The target is a DUF3575 domain-containing protein from Bacteroidota.

Target sequence: MNFKSLFSLTAFLAILATQTTKAQVDVTAQPLGLLFGTFNFGADFAISESFSVEGIIGFTSRSDSGTDSDTGEPYDYDYTGIPVTVMGKYYLKPRRGADRFYLSGFLRYINRSAEFTGGSDNADFTWSRFGLGFGVGTKIVSEKGVILDLGLGIGRAFHNKISYEENGDREEIDWPGIMFLPRLGVGYRFGG

Starting minibinder: MEEFLDFLFEKFFDYAVKKFKPSRKEIREMKRHYKVFGRYDIEDFINTLEAVENKFEKEAKERR

This is the structural model for those sequences.
């Protein structure tokens, strides 16, 4: 992650915050990702009773070691990833504002890197993906402001690039990919 | 879920290896890719299957 990308995201989120007419922000985390070492947090800014825009940022860190079943040699890997999603949500029949069933459109960027070490081999991987998609979901807001956001999205990646570097050799492949965005968000509504 | 995805990947990978007859280097690279990226969620799993197919198909065409 570089400072220019973080600064640009921060500025975009700040601009979105100035666009809300209700001063309503739903802050969520996605516990499903925690099973895989991923922390995902979203801020969902209400533009109107029927429309909101959510910025979602995550951080994944994993490491593991074991024995390669093909060679019998020990291996390690370390992995970090930063997914970023911007999602527009249109609520068909809101009750408490920006809630209940919605249709969504999203842009998603994921940048990931990993180091793999096994025996005398070292390999460096990067995998980046950028694309857009559409989805559906429902946001349930309790009287006390507790949020449950359930959703499912599917999309198309226009940039889906893997880069390998192994023992000085570098290989790359890039292809159109698929994005699949299941969501289970829990959180709290501020304002509104 | 990792165990279920591992099972599905094994079946798919066996099919892909028989179809495209990739080199041992290609097999090693894609198995490592799956291990590092492809076993943790549905999106990455699907994209890993696509990466395997694209990689093996490309290399097979270049051997012609």
């Amino acid at each position: 992650m570089n400072f220019k990308s973080l600064f640009s995201l921060t500025a975009f989120l700040a601009i979105l915050a100035t666009q809300t007419t209700k001063a309503q922000v739903d802050v969520t985390a996605q516990p499903l990702g925690l099973l895989f070492g991923t922390f995902n947090f979203g801020a969902d800014f209400a533009i109107s009773e029927s429309f909101s825009v959510e910025g979602i940022i995550g951080f994944t860190s994993r490491s593991d070691s074991g024995t390669d079943s093909d060679t019998g040699e020990p291996y390690d890997y370390d992995y970090t990833g930063i997914p970023v999603t911007v999602m527009g949500k249109y609520y068909l029949k809101p009750r408490r504002g920006a809630d209940r069933f919605y249709l969504s459109g999203f842009l998603r960027y994921i940048n990931r890197s990993a180091e793999f070490t096994g025996g005398s081999d070292n390999a460096d991987f990067t995998w980046s993906r950028f694309g857009l998609g559409f989805g559906v979901g429902t946001k349930i807001v309790s009287e006390k402001g507790v949020i449950l956001d359930l959703g499912l999205g599917i999309g198309r990646a226009f940039h889906n690039k893997i880069s390998y570097e192994e023992n000085g050799d570098r290989e790359e492949i890039d292809w159109p990919g698929i994005m699949f965005l299941p969501r289970l968000g829990v959180g709290y509504r501020f304002g509104g | 879920m990792e165990e279920f995805l591992d099972f599905l990947f094994e079946k798919f990978f066996d099919y892909a290896v028989k179809k495209f007859k990739p080199s041992r280097k290609e097999i090693r690279e894609m198995k490592r890719h799956y291990k590092v990226f492809g076993r943790y969620d549905i999106e990455d799993f699907i994209n890993t299957l696509e990466a395997v197919e694209n990689k093996f198909e490309k290399e097979a065409k270049e051997r012609r």

Every structure and outcome here was computed, and no binding was measured.

The first candidate had leucine in place of the binder's Asn54, in helix 3, and was expected to bind more tightly than the starting design. Asparagine had only grazed the target's Trp175, whereas leucine packed against it. A nonpolar side chain probably suited that aromatic surface better. This became the best design so far.

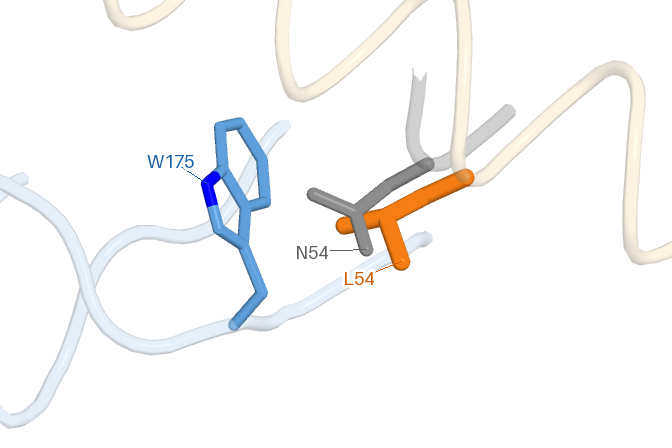
Leucine in place of Asn54 beside Trp175, with the old side chain gray, the new one orange and target residues blue. The close-ups each come from a single predicted structure, whose polar contacts are dashed; the text follows the consensus of the predictions, so the two can differ.

With glycine in place of Tyr40, in the loop between helices 2 and 3, the binder showed a predicted loss of affinity. Tyrosine had rested against the target's Arg62 and hydrogen-bonded to its Tyr77. Glycine has no side chain for either job, and the candidate could not be placed reliably on the target.

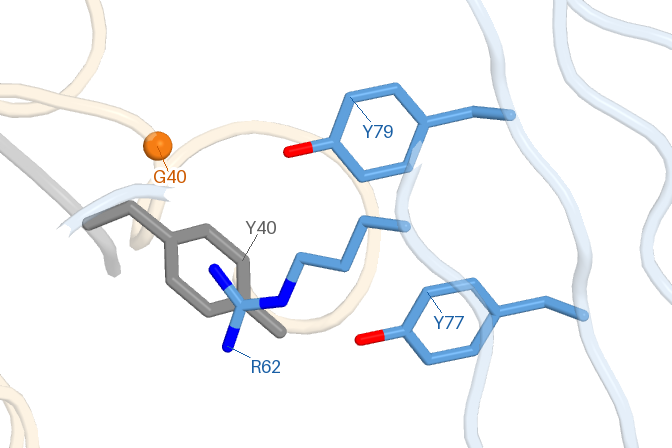
Glycine in place of Tyr40, with the target's Arg62, Tyr77 and Tyr79.

Serine in place of Asp44, in helix 3, also gave a weaker predicted binder than the best design so far. Aspartate had formed salt bridges with the target's Arg112 and Arg129 and packed against its Trp127. Serine managed only a hydrogen bond to Arg112, which suggests that the negative charge mattered between these arginines.

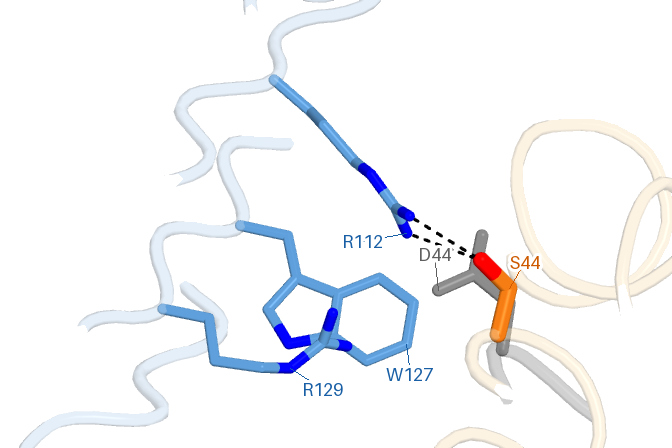
Serine in place of Asp44, with the target's Arg112, Trp127 and Arg129.

Where tyrosine went in place of Arg32, aspartate in place of Tyr40 and tryptophan in place of Glu43, predicted affinity fell sharply. Arg32, in helix 2, had paired with the target's Asp121 and Glu166, and Glu43, in helix 3, with its Arg129. Both charges vanished along with the loop's aromatic ring. No dependable binding arrangement emerged, and the blame could not be divided.

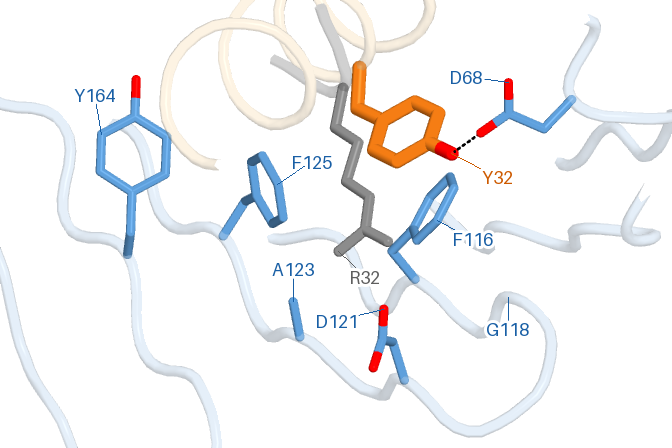
Tyrosine in place of Arg32, with target residues including Phe116, Asp121, Phe125 and Tyr164.

Once lysine was introduced in place of Arg28, in helix 2, the modelled interaction stayed about as strong. Lysine made the same salt bridges to the target's Asp121 and Glu166, so either positive side chain seemed to serve. The substitution was not kept at this point.

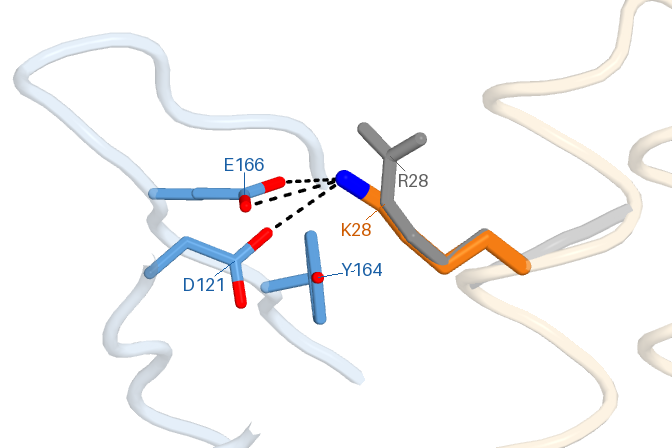
Lysine in place of Arg28, with the target's Asp121, Tyr164 and Glu166.

The next candidate had phenylalanine in place of Glu50, in helix 3, and predicted binding was diminished. Glutamate had both packed against and hydrogen-bonded to the target's Trp175. Phenylalanine, unable to form that bond, lay against the target's Ile178 instead, and salt bridges along helix 2 rearranged. The new hydrophobic contact apparently did not repay the loss.

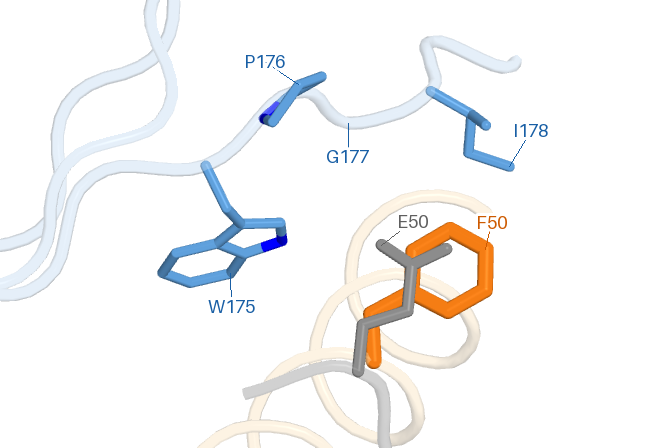
Phenylalanine in place of Glu50, with the target's Trp175, Pro176, Gly177 and Ile178.

A candidate with aspartate in place of Glu29, glutamate in place of Asn47 and arginine in place of Leu54 was expected to bind more weakly. Glu29, in helix 2, had lain against the target's Tyr164. Asn47, in helix 3, had hydrogen-bonded to the target's Asn160 and the backbone of its Ile178. Glutamate lacks asparagine's donor group, and arginine put a charge where leucine had met the target's Trp175. Either could have hurt, but the complex was too uncertain to tell.

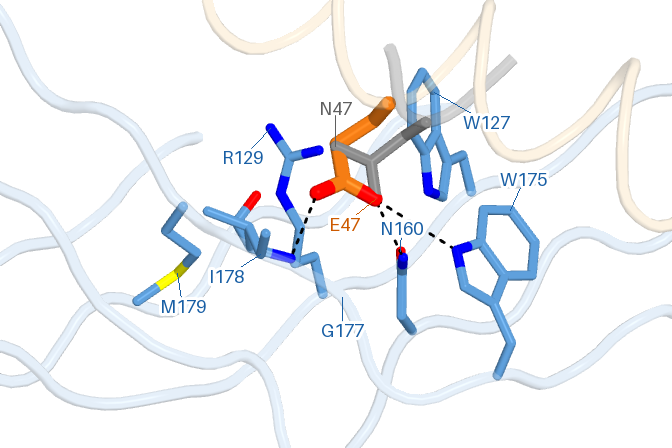
Glutamate in place of Asn47, with target residues including Trp127, Arg129, Asn160 and Ile178.

With only arginine in place of Asn47, the binder showed a large predicted loss of affinity. Besides making its hydrogen bonds, asparagine had nestled against the target's Trp127 and Arg129. Arginine yielded no trustworthy placement, perhaps because this spot needs a compact, neutral amide, which would fit the glutamate result too.

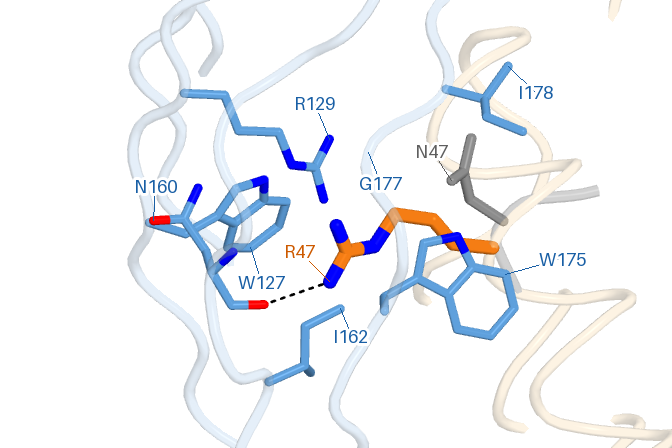
Arginine in place of Asn47, with target residues including Trp127, Arg129, Asn160 and Ile178.

Isoleucine in place of Thr48, in helix 3, gave a much stronger predicted binder. Threonine had scarcely reached the target's Trp127, while isoleucine packed against it. Both side chains are beta-branched, but isoleucine is larger and wholly nonpolar, so it probably covered the ring better. The binder's His33 also traded Trp127 for the target's Tyr164, and its Met30 reached the target's Ile173. This became the best design so far, with Leu54 retained.

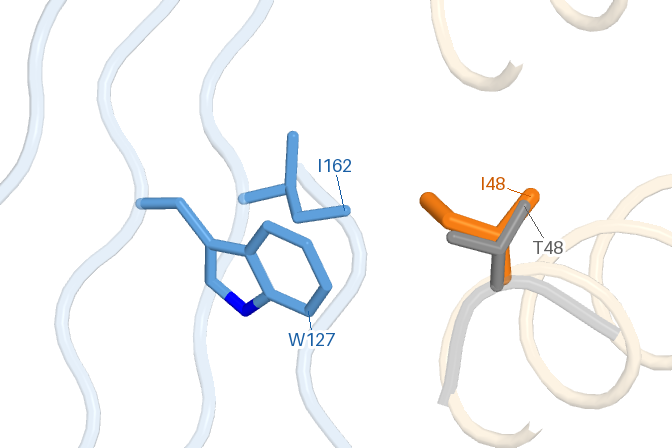
Isoleucine in place of Thr48, with the target's Trp127 and Ile162.

Where proline went in place of Glu29, serine in place of Glu50 and glycine in place of Ala51, predicted affinity dropped steeply. The binder shifted on the target. Pro29 lost the packing against the target's Tyr164, Ser50 left the target's Trp175 for its Ile178, and Gly51 only brushed Trp175, where alanine had packed. Proline and glycine also tend to destabilize helices, so several causes were plausible.

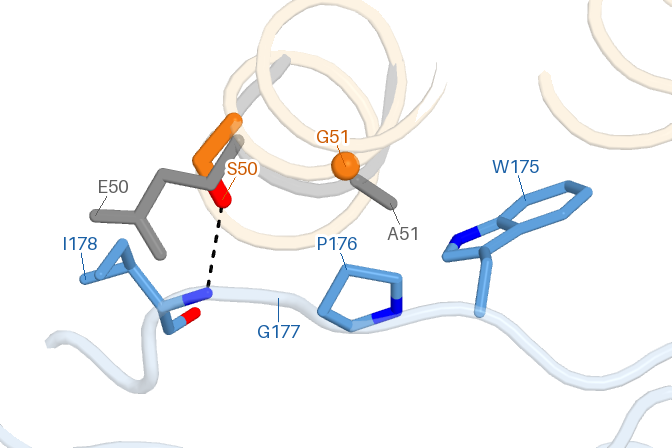
Serine in place of Glu50 and glycine in place of Ala51 near the target's Trp175 to Ile178, with the old binder laid onto the new pose.

Once lysine was introduced in place of Arg28, isoleucine in place of Glu29 and leucine in place of Ile42, the modelled interaction strengthened. Lys28 kept the salt bridges, and Leu42, in helix 3, packed against the target's Phe180 as before. Ile29 still met the target's Tyr164, but without a negative charge near its Glu166 and Glu171. Relief of that repulsion was a plausible explanation, though only the lysine had been tried alone, with little effect. All three were carried forward in the best design so far.

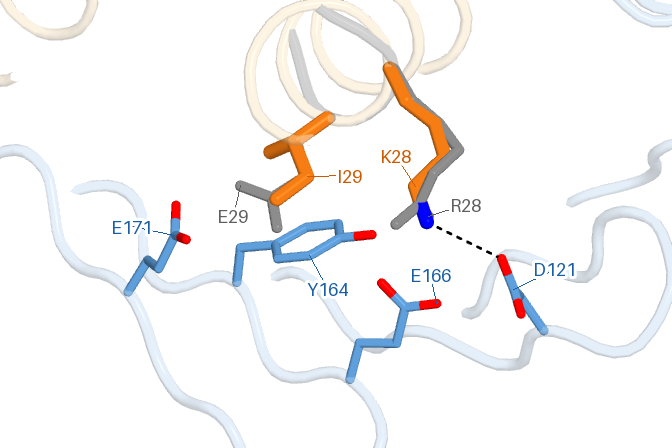
Isoleucine in place of Glu29 and lysine in place of Arg28, with the target's Asp121, Tyr164, Glu166 and Glu171.

Another candidate had asparagine in place of Lys25, glutamine in place of Tyr40 and tryptophan in place of Glu43, and predicted binding was greatly diminished. Asn25, in helix 2, lost the salt bridge to the target's Asp169. Gln40 stayed against the target's Arg62 but exchanged its Asp64 and Tyr77 for Tyr79. Trp43 packed against the target's Ile178 and Phe180, giving up the salt bridge to Arg129 and a hydrogen bond to the Phe180 backbone. The new contacts apparently fell well short of the old.

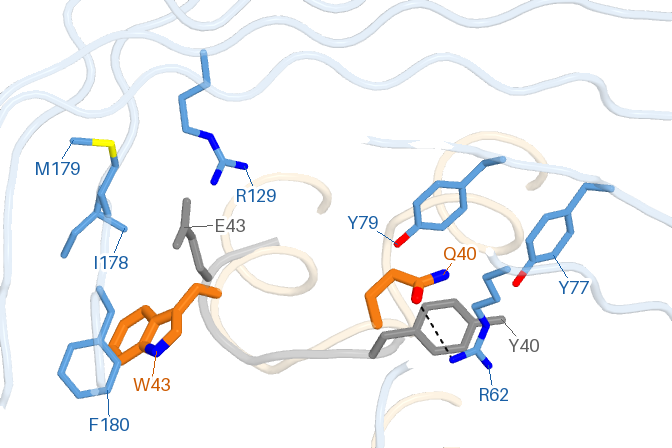
Glutamine in place of Tyr40 and tryptophan in place of Glu43, with target residues including Arg62, Tyr77, Arg129 and Phe180.

With arginine in place of His33, tyrosine in place of Arg39 and tyrosine in place of Glu43, the binder was expected to bind far more weakly. His33, in helix 2, had sat against the target's Phe125, Ile162 and Tyr164, a largely nonpolar site that may not welcome arginine. The loop's Arg39 had hardly met the target, while position 43 again lost its charge. With no credible model of the complex, these remained guesses.

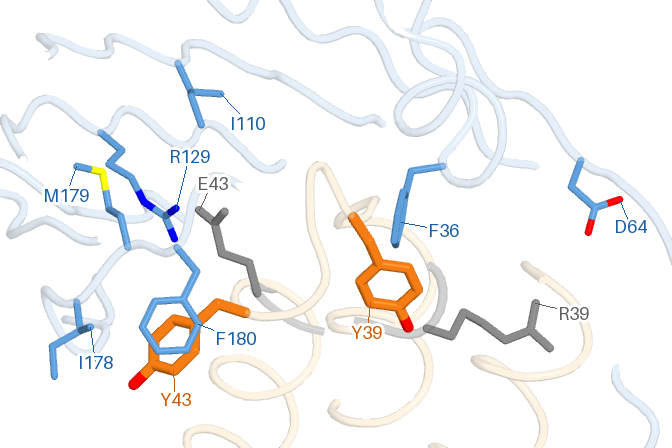
Tyrosine in place of both Glu43 and Arg39, with target residues including Asp64, Arg129, Met179 and Phe180.

After glutamine went in place of Lys35, leucine in place of Phe37 and glutamine in place of Glu43, the binder showed a heavy predicted loss of affinity. In helix 2, Lys35 had paired with the target's Asp68, and Phe37 had packed among its Tyr79, Phe125 and Trp127. Neutral glutamines cannot form salt bridges, and leucine may have underfilled the aromatic site. The binder's position was unresolved, and no one substitution could be singled out.

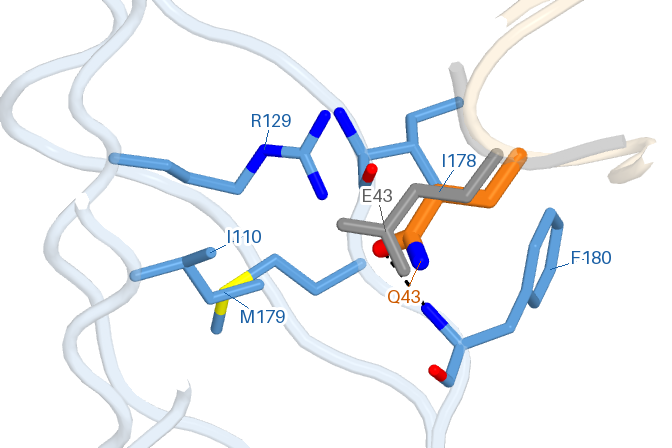
Glutamine in place of Glu43, with the target's Ile110, Arg129, Ile178, Met179 and Phe180.

Tryptophan in place of Lys25, methionine in place of Glu26 and arginine in place of Leu42 gave a much weaker predicted binder. Methionine removed a like charge near the target's Glu171, but tryptophan gave up the pairing with its Asp169, and arginine put a charge where leucine had met its Phe180. Those costs may have dominated, although no reliable complex was available to check.

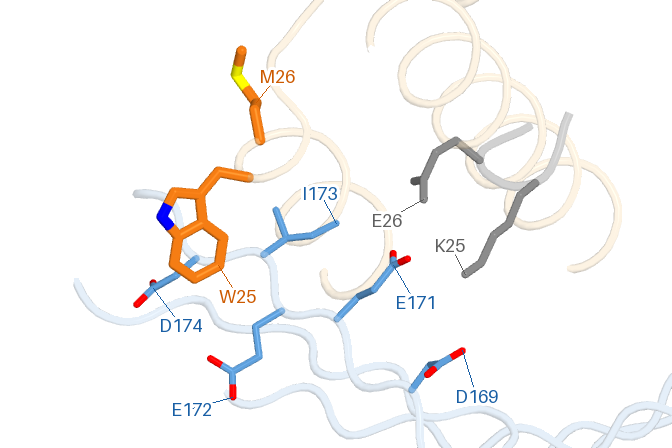
Tryptophan in place of Lys25 and methionine in place of Glu26 near the target's Asp169 and Glu171, with the variant laid onto the earlier design's pose.

The best design overall carried Lys28, Ile29, Leu42, Ile48 and Leu54. It had a confidently modelled interface and was predicted to bind far more tightly than the starting design.

Final sequence: MEEFLDFLFEKFFDYAVKKFKPSRKEIKIMKRHYKVFGRYDLEDFINILEAVELKFEKEAKERR

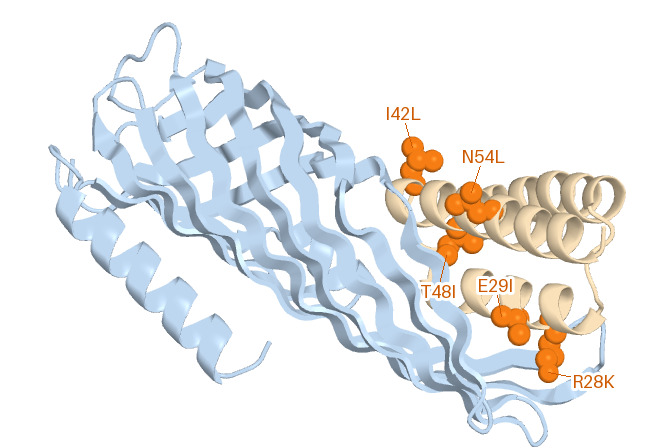
The whole final complex, with the target pale blue, the binder pale orange and the side chains that differ from the start as orange spheres.

Against this target, the predictions favored nonpolar side chains at binder positions 48 and 54, covering the target's Trp127 and Trp175. They also favored keeping the binder's Tyr40 against the target's Arg62 and Tyr77, Asp44 between its Arg112 and Arg129, Asn47 bonded to its Asn160 and Ile178 backbone, and Glu50 against its Trp175. Lysine and arginine served equally at position 28, facing the target's acidic patch.

Less firmly, since the evidence came from combined substitutions, they favored positive charges at binder positions 25, 32 and 35, nonpolar residues at 29 and 42, His33 and Phe37 against the target's aromatics, Ala51 against its Trp175, and Glu43 paired with its Arg129. They argued against breaking salt bridges, trading hydrogen-bonding side chains for hydrophobic bulk, putting charges on nonpolar contacts, and placing proline or glycine in the binding helices.